# Mutating a minibinder against a bacterial archease domain-containing protein

The target was a bacterial archease domain-containing protein, or possibly one domain of it.

Target sequence: MANKSYEILDHPSDVRVRVFGDTKEELFSNAMRGMNEVLKSVSLKKAVNQRVVVNSFDLNALLVDFLSEVLYLSQVNKEIYTDIKFNKFSDKELEGELIGNTIESFAEDIKAVTYHDLKIEKKDGLYEATILFDI

Starting binder: MVKIEDLNKNQLFLLFTREFRLLRREIEDLPLKEKIKRVYKFIKEFEEETGLDIKVLKEEGSDIYIKLDGYRYVLHIESGSFERDLR

The predicted pose of the binder on its target:
């Protein structure tokens, strides 16, 4: 019987990340940071900023569309964003400045941010959502 | 500037979903039949420009089912959402 230090199993096609925030803006920021953990990038420490503008139909769609835009920007620019300064935020629209760094590579690919079972809820003054990433 | 020919398959996929979302905003006020026509036109043009293989499987109401990179997805035309079809 062989000892194993580890075993790579067949993994699901997705990853779920549960996020929290005292405000809707904080929930979105933390969702972005949670997505970064899925990508597992190596930072090059060169500071970057990117403007982001997203319009959608409701808050749930706005979160998915926001993360999708951030994911797109990260992938095509080879950047990771750890903070956002919102200039405008409503249930259907946001505008802000993403703040982050250049990266050398991503260890994981995300193919899509999905709407599957996504529901932003407020429980005891805390916003909560679980986001499904298709990898 | 990032050029389309420099994007890998995953980046092209992300570009596709982004452009679909932006198209949905542009056509929000059109009747459903016209939205569907615009989405088919978008899919065809994107495929021609990028070489990404996008197979339309069926159309059902306001949903277009596609196969992309070996996986099945649903384009929800009325909401502008895009998700894995796990059937």
């Amino acid at each position: 019987m062989a000892n194993k230090s580890y075993e790579i199993l067949d993994h699901p096609s997705d990853v779920r990340v549960r996020v929290f925030g005292d405000t809707k803006e904080e929930l979105f920021s933390n969702a972005m940071r949670g997505m970064n953990e899925v990508l597992k990038s190596v930072s090059l420490k060169k500071a970057v900023n990117q403007r982001v503008v997203v319009n959608s139909f409701d808050l749930n769609a706005l979160l998915v569309d926001f993360l999708s835009e951030v994911l797109y920007l990260s992938q095509v620019n080879k950047e990771i964003y750890t903070d956002i300064k919102f200039n405008k935020f409503s249930d259907k629209e946001l505008e802000g400045e993403l703040i982050g760094n250049t990266i050398e590579s991503f260890a994981e690919d995300i193919k899509a941010v999905t709407y599957h079972d996504l529901k932003i809820e407020k429980k005891d003054g805390l916003y909560e959502a679980t986001i499904l990433f298709d990898i | 500037m990032v050029k389309i020919e420099d994007l890998n398959k995953n980046q092209l996929f992300l570009l596709f979903t982004r452009e679909f979302r932006l198209l949905r905003r542009e056509i929000e006020d059109l009747p459903l039949k016209e939205k569907i026509k615009r989405v088919y036109k978008f899919i065809k043009e994107f495929e021609e420009e990028t070489g990404l293989d996008i197979k339309v499987l069926k159309e059902e109401g306001s949903d277009i089912y596609i196969k992309l990179d070996g996986y099945r997805y649903v384009l929800h035309i009325e909401s502008g959402s895009f998700e894995r079809d796990l059937r």

Every structure and every effect on binding described here was predicted by computer, and none was measured.

## Round 1: R24→S

The prediction was that R24→S in the binder would leave binding about unchanged. Neither arginine nor serine made a consistent target contact from this spot in helix 1. Nearby, binder R21 lost its salt bridge to target D65, and binder R25 left target N55, at little apparent cost. The starting binder remained the parent sequence.

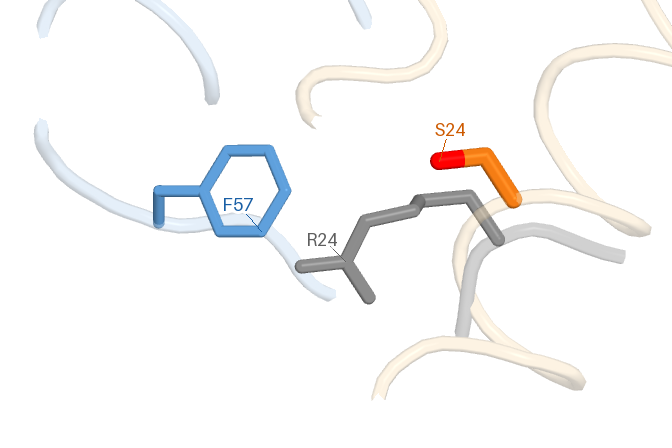
R24→S is shown with target F57, with the old side chain gray, the new one orange and target residues blue. In every panel, a dashed line is a polar contact in that particular model; the discussion ignores those that don't recur across predictions.

## Round 2: R18→M

Should R18→M be made, recognition of the target was expected to deteriorate sharply. From helix 1, R18 had formed a salt bridge with target E69 and rested against target Y72. Methionine is long but uncharged, so losing the bridge was a likely cause, though the variant could not be placed reliably. R18 stayed.

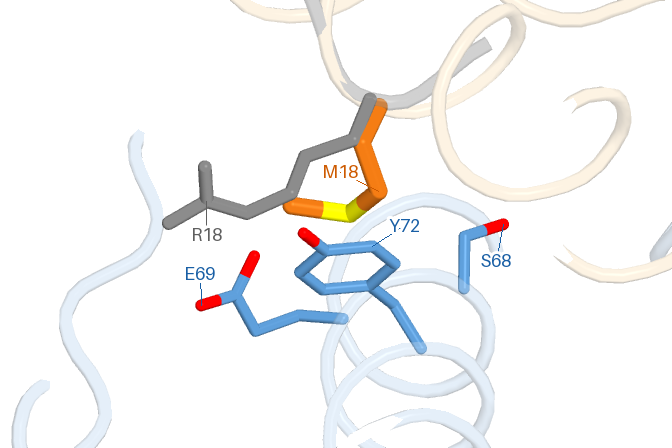
R18→M is shown with target S68, E69 and Y72.

## Round 3: R21→F + S79→N

With R21→F + S79→N included, the binder was predicted to underperform the parent sequence. R21, in helix 1, had paired with target D65 and E69, while loop residue S79 only grazed target F57. An aromatic ring seemed a poor partner for two acids, but the new binding mode was uncertain and neither mutation was tested alone. Both were dropped.

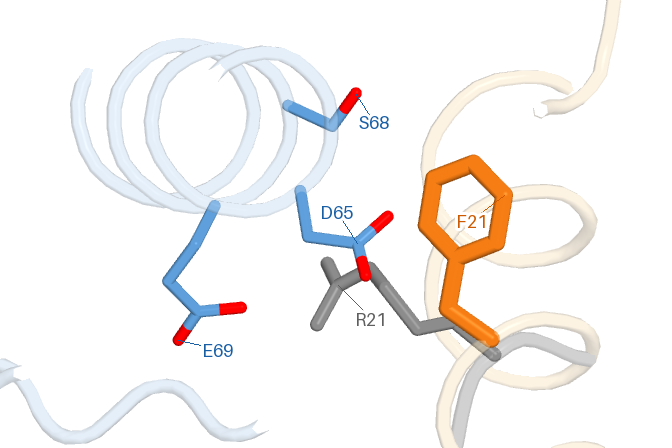
R21→F appears with target D65, S68 and E69.

## Round 4: L15→N

Modelling suggested that L15→N would weaken binding. Both side chains lay against target Y72 from helix 1, so the contacts alone did not explain the decline. Perhaps greasy leucine suited the aromatic ring better than a polar amide, which is costly to shield from water. Leucine was retained.

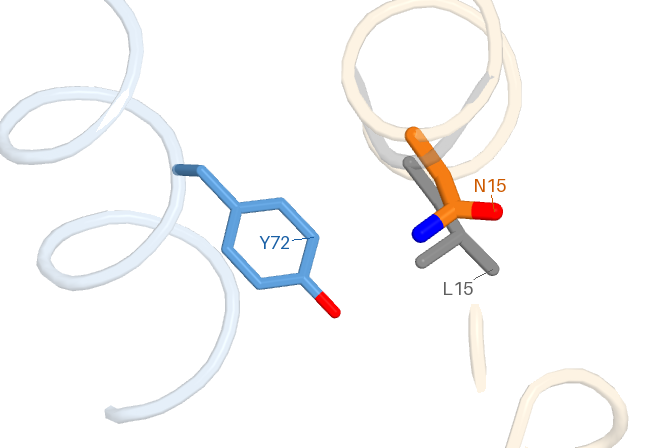
L15→N is drawn with target Y72.

## Round 5: Q11→A + L15→Q + R25→A

Were Q11→A + L15→Q + R25→A introduced, predicted recognition would be far poorer. Along helix 1, Q11 had hydrogen-bonded to the backbone of target Q75, L15 had met target Y72, and R25 had touched target N55. No dependable complex emerged, and the blame could not be divided among the three. None was kept.

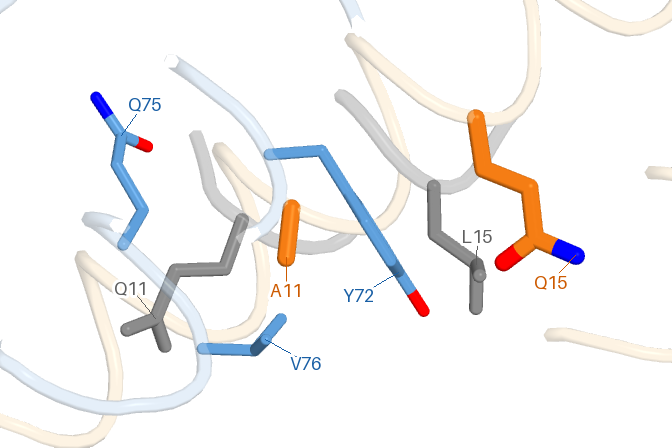
Q11→A + L15→Q are shown with target Y72, Q75 and V76.

## Round 6: L14→I + R24→S + S79→R

Carrying L14→I + R24→S + S79→R, the binder was expected to outbind the parent sequence. In helix 1, I14 kept leucine's contacts with target L71 and Y72's neighbor Q75, and added Y72 itself. Loop residue R79 brushed target Y115 as well as F57, while S24 made no lasting contact. Binder R25 switched from target N55 to F57, and binder R18 fitted less closely against target E69.

Isoleucine's branching may have suited this largely hydrophobic patch, but its share of the gain was not isolated. All three mutations entered the parent sequence.

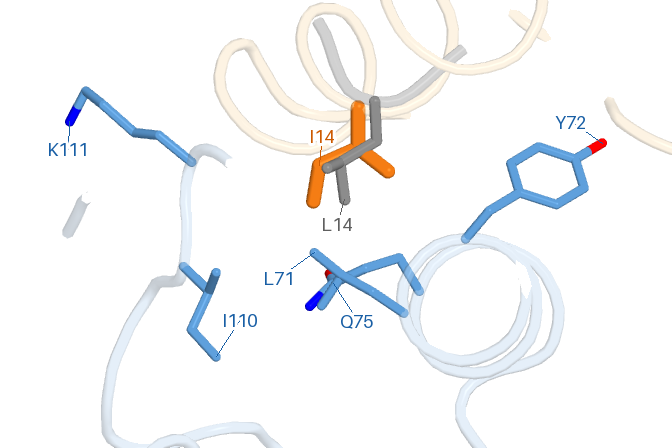
L14→I appears with target L71, Y72, Q75, I110 and K111.

## Round 7: L7→M

The forecast for L7→M was stronger binding. This loop position only skimmed target V76 before and after, but the binder's N-terminus gained contacts. M1 settled against target V76, and binder V2 added a backbone-to-backbone hydrogen bond with V76 and a contact with target K78. The benefit therefore looked indirect. M7 was carried forward.

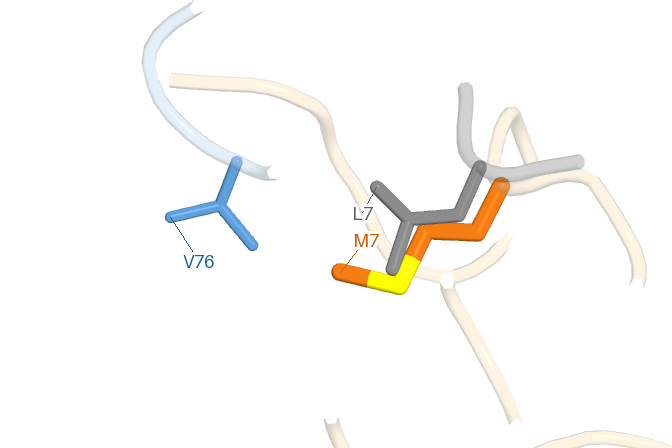
L7→M is shown with target V76.

## Round 8: F13→L + R79→K

If F13→L + R79→K were made, recognition was predicted to continue much as before. In helix 1, leucine leaned on target K111 as phenylalanine had, while loop position 79 traded target Y115 for F57. Binder Y71 gained a contact with target K111, and binder R25 lost one with F57. These exchanges may have balanced out, and the parent sequence stood.

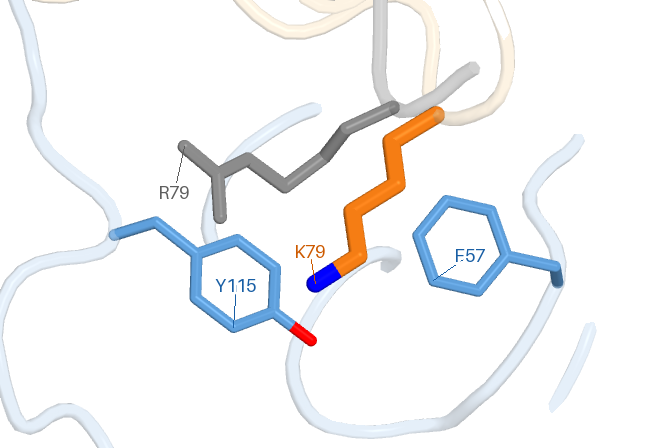
R79→K is drawn with target F57 and Y115.

## Round 9: F82→L + R84→D

As long as F82→L + R84→D were included, the binder surpassed the parent sequence in computed binding. In strand 4, R84 had held a positive charge near target K111. Aspartate replaced that repulsion with a salt bridge, although it sat near the similarly negative target D134. Binder Y73 also gained a hydrogen bond and packing with K111.

L82 gave up phenylalanine's faint contact with target A112. The charge reversal seemed the likelier contributor, but it was not tested separately. Both mutations were kept.

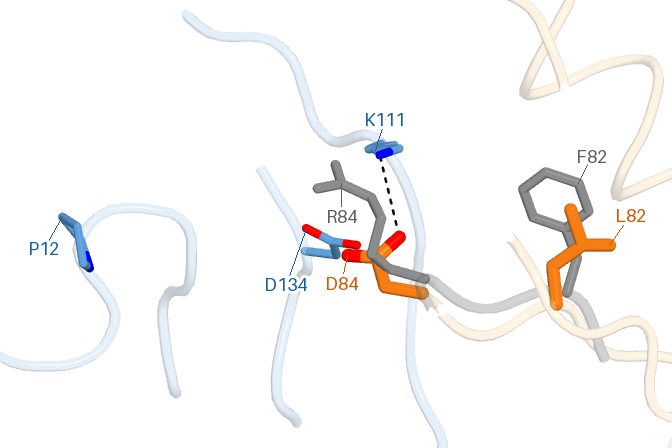
F82→L + R84→D appear with target P12, K111 and D134.

## Round 10: R21→V + E78→I + S81→N

The expectation was that R21→V + E78→I + S81→N would weaken binding greatly. Valine could not reproduce R21's salt bridge to target E69, and probably lacked its reach toward target D65. Loop residue E78 had grazed target F57, and S81 in strand 4 had met target Y115. With no trustworthy structure for the variant, losing R21 was only the leading suspect. The set was discarded.

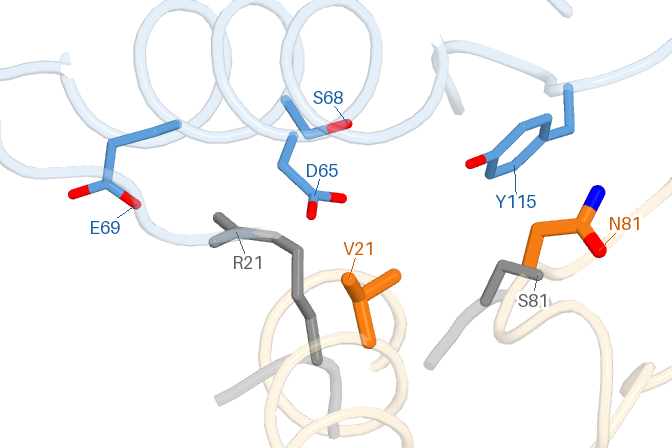
R21→V + S81→N are shown with target D65, S68, E69 and Y115.

## Round 11: D84→F

Should D84→F be made, modelled recognition would deteriorate. The salt bridge to target K111 vanished, as did binder Y73's contacts with that lysine, and the new ring only brushed target D134. Relieving the repulsion between two acids apparently did not repay those losses. D84 stayed.

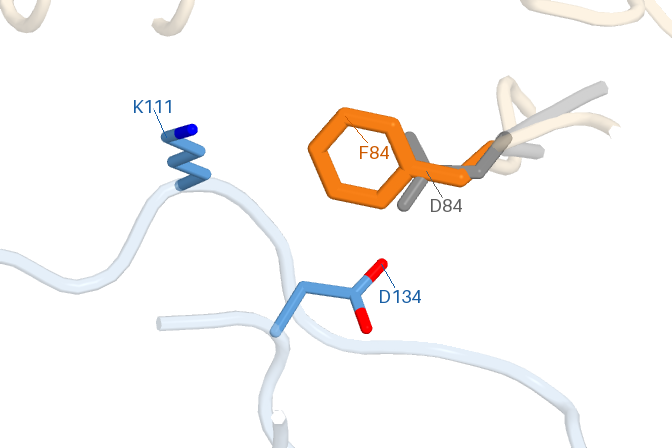
D84→F is drawn with target K111 and D134.

## Round 12: M1→Q + I14→L + R25→N

With M1→Q + I14→L + R25→N, the binder was predicted to fall behind the parent sequence. Position 1 exchanged its hold on target V76 for a glancing contact with N77, and position 14 lost target Y72. N25 hydrogen-bonded to the backbone of target N55, but gave up arginine's contact with target F57 and salt bridge to D65.

Binder V2 also lost target K78 and its hydrogen bond to V76, and binder N10 lost its bond to the backbone of target I110. A new contact between binder Q11 and target V76 was evidently too little compensation, and the mutations were dropped.

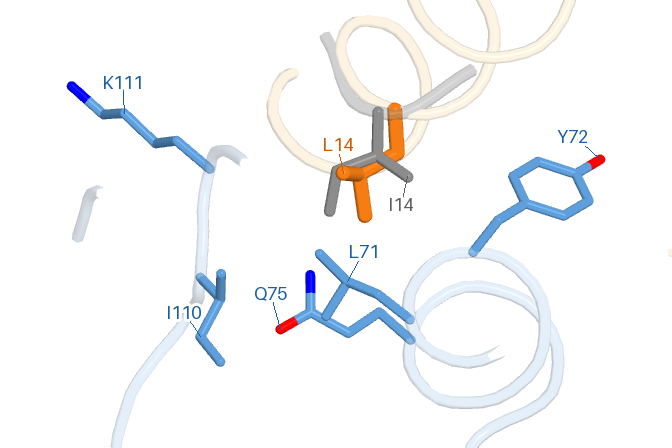
I14→L appears with target L71, Y72, Q75, I110 and K111.

## Round 13: F13→L

The calculations indicated that F13→L alone would strengthen binding. Leucine kept the contact with target K111, while binder Y73 lost its interactions there, so the contacts offered no clear explanation. In round 8, R79→K or the earlier residues at 82 and 84 may have masked the benefit. L13 joined the parent sequence.

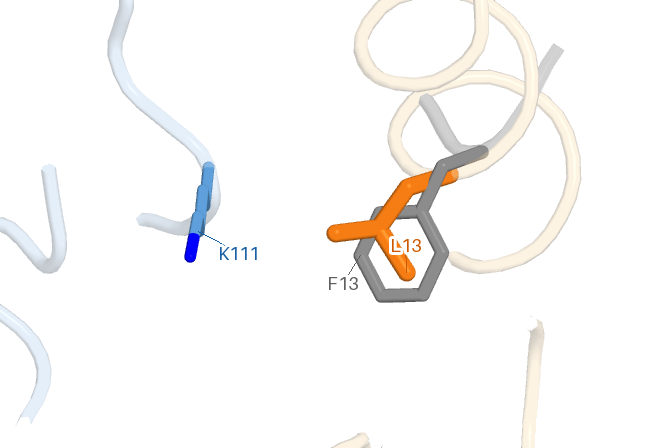
F13→L is shown with target K111.

## Round 14: M1→I + V2→I + R21→D

Were M1→I + V2→I + R21→D adopted, recognition was expected to suffer badly. The first two residues had held target V76, with V2 also reaching K78. Aspartate at 21 would face target D65 and E69, plausibly turning attraction into repulsion. The variant's placement was unreliable, however, and the N-terminal changes could also have mattered. None was retained.

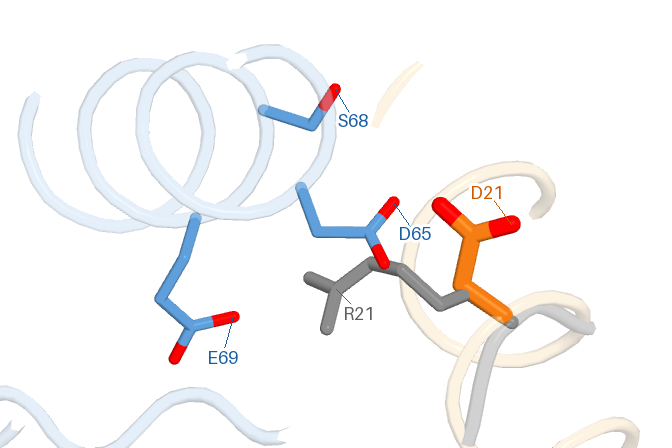
R21→D is overlaid on the parent sequence's pose, with target D65, S68 and E69.

## Round 15: V2→L + I14→N + R25→N

Bearing V2→L + I14→N + R25→N, the binder trailed the parent sequence by a wide margin in predicted binding. V2 had engaged target V76 and K78, I14 had covered target L71, Y72 and Q75, and R25 had reached target N55, F57 and D65. Losing both a hydrophobic side chain and a salt bridge was probably costly, though no reliable structure showed how. The set was rejected.

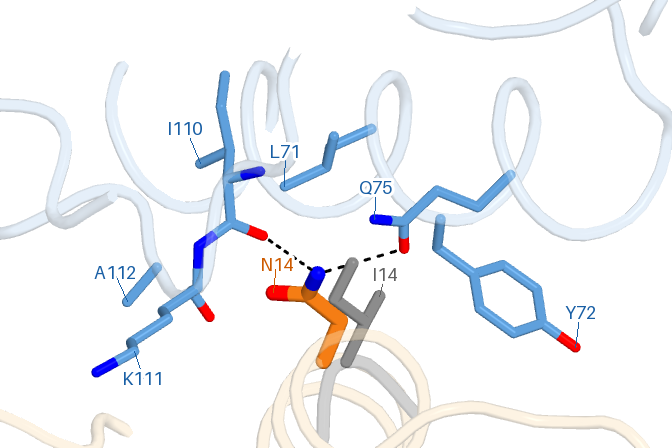
I14→N is drawn with target L71, Y72, Q75, I110, K111 and A112.

## Round 16: R18→N

The prediction for R18→N was much weaker binding. Asparagine still touched target Y72, but offered target E69 a neutral hydrogen bond in place of a salt bridge. Binder R25 lost its hydrogen bond to target N55, and gains elsewhere, including a bridge from binder R21 to target D65, did not compensate. As with methionine, the missing charge seemed central. R18 stayed.

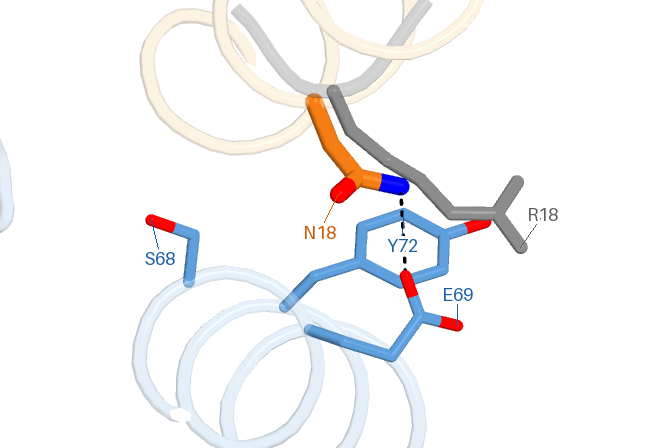
R18→N appears with target S68, E69 and Y72.

## What this target wants from a binder

The best design came from round 13 and carried L7→M + F13→L + L14→I + R24→S + S79→R + F82→L + R84→D. Its predicted binding was far better than the starting binder's, and its interface was modelled with confidence.

Final binder: MVKIEDMNKNQLLILFTREFRLLSREIEDLPLKEKIKRVYKFIKEFEEETGLDIKVLKEEGSDIYIKLDGYRYVLHIERGSLEDDLR

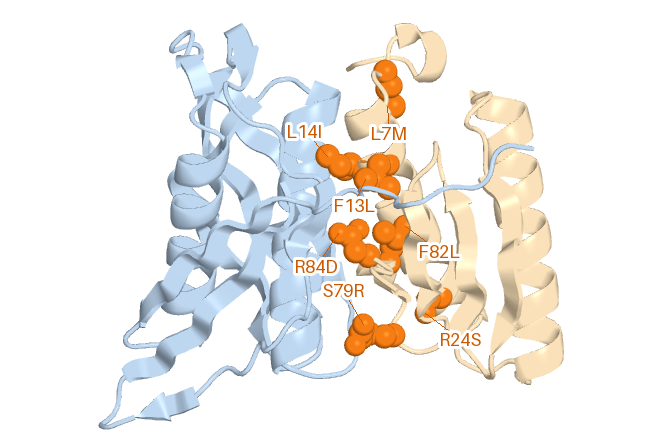
The final complex is shown with the target pale blue, the binder pale orange and the side chains changed from the start as orange spheres.

The predictions favored a binder helix with arginines at 18, 21 and 25 facing target E69 and D65. The evidence was strongest for R18, since the other two were only changed alongside other mutations. On the same helix, they favored aliphatic side chains: L13 against target K111, I14 against target L71, Y72 and Q75, and L15 against Y72.

Around that core, the preferred binder had M7, an N-terminus lying along target V76 and K78, and aspartate at 84 near target K111, although that salt bridge was absent from the final model. The changes to avoid, by these predictions, were removing or reversing the three arginines' charges, putting polar amides at 14 or 15, and replacing D84 with phenylalanine.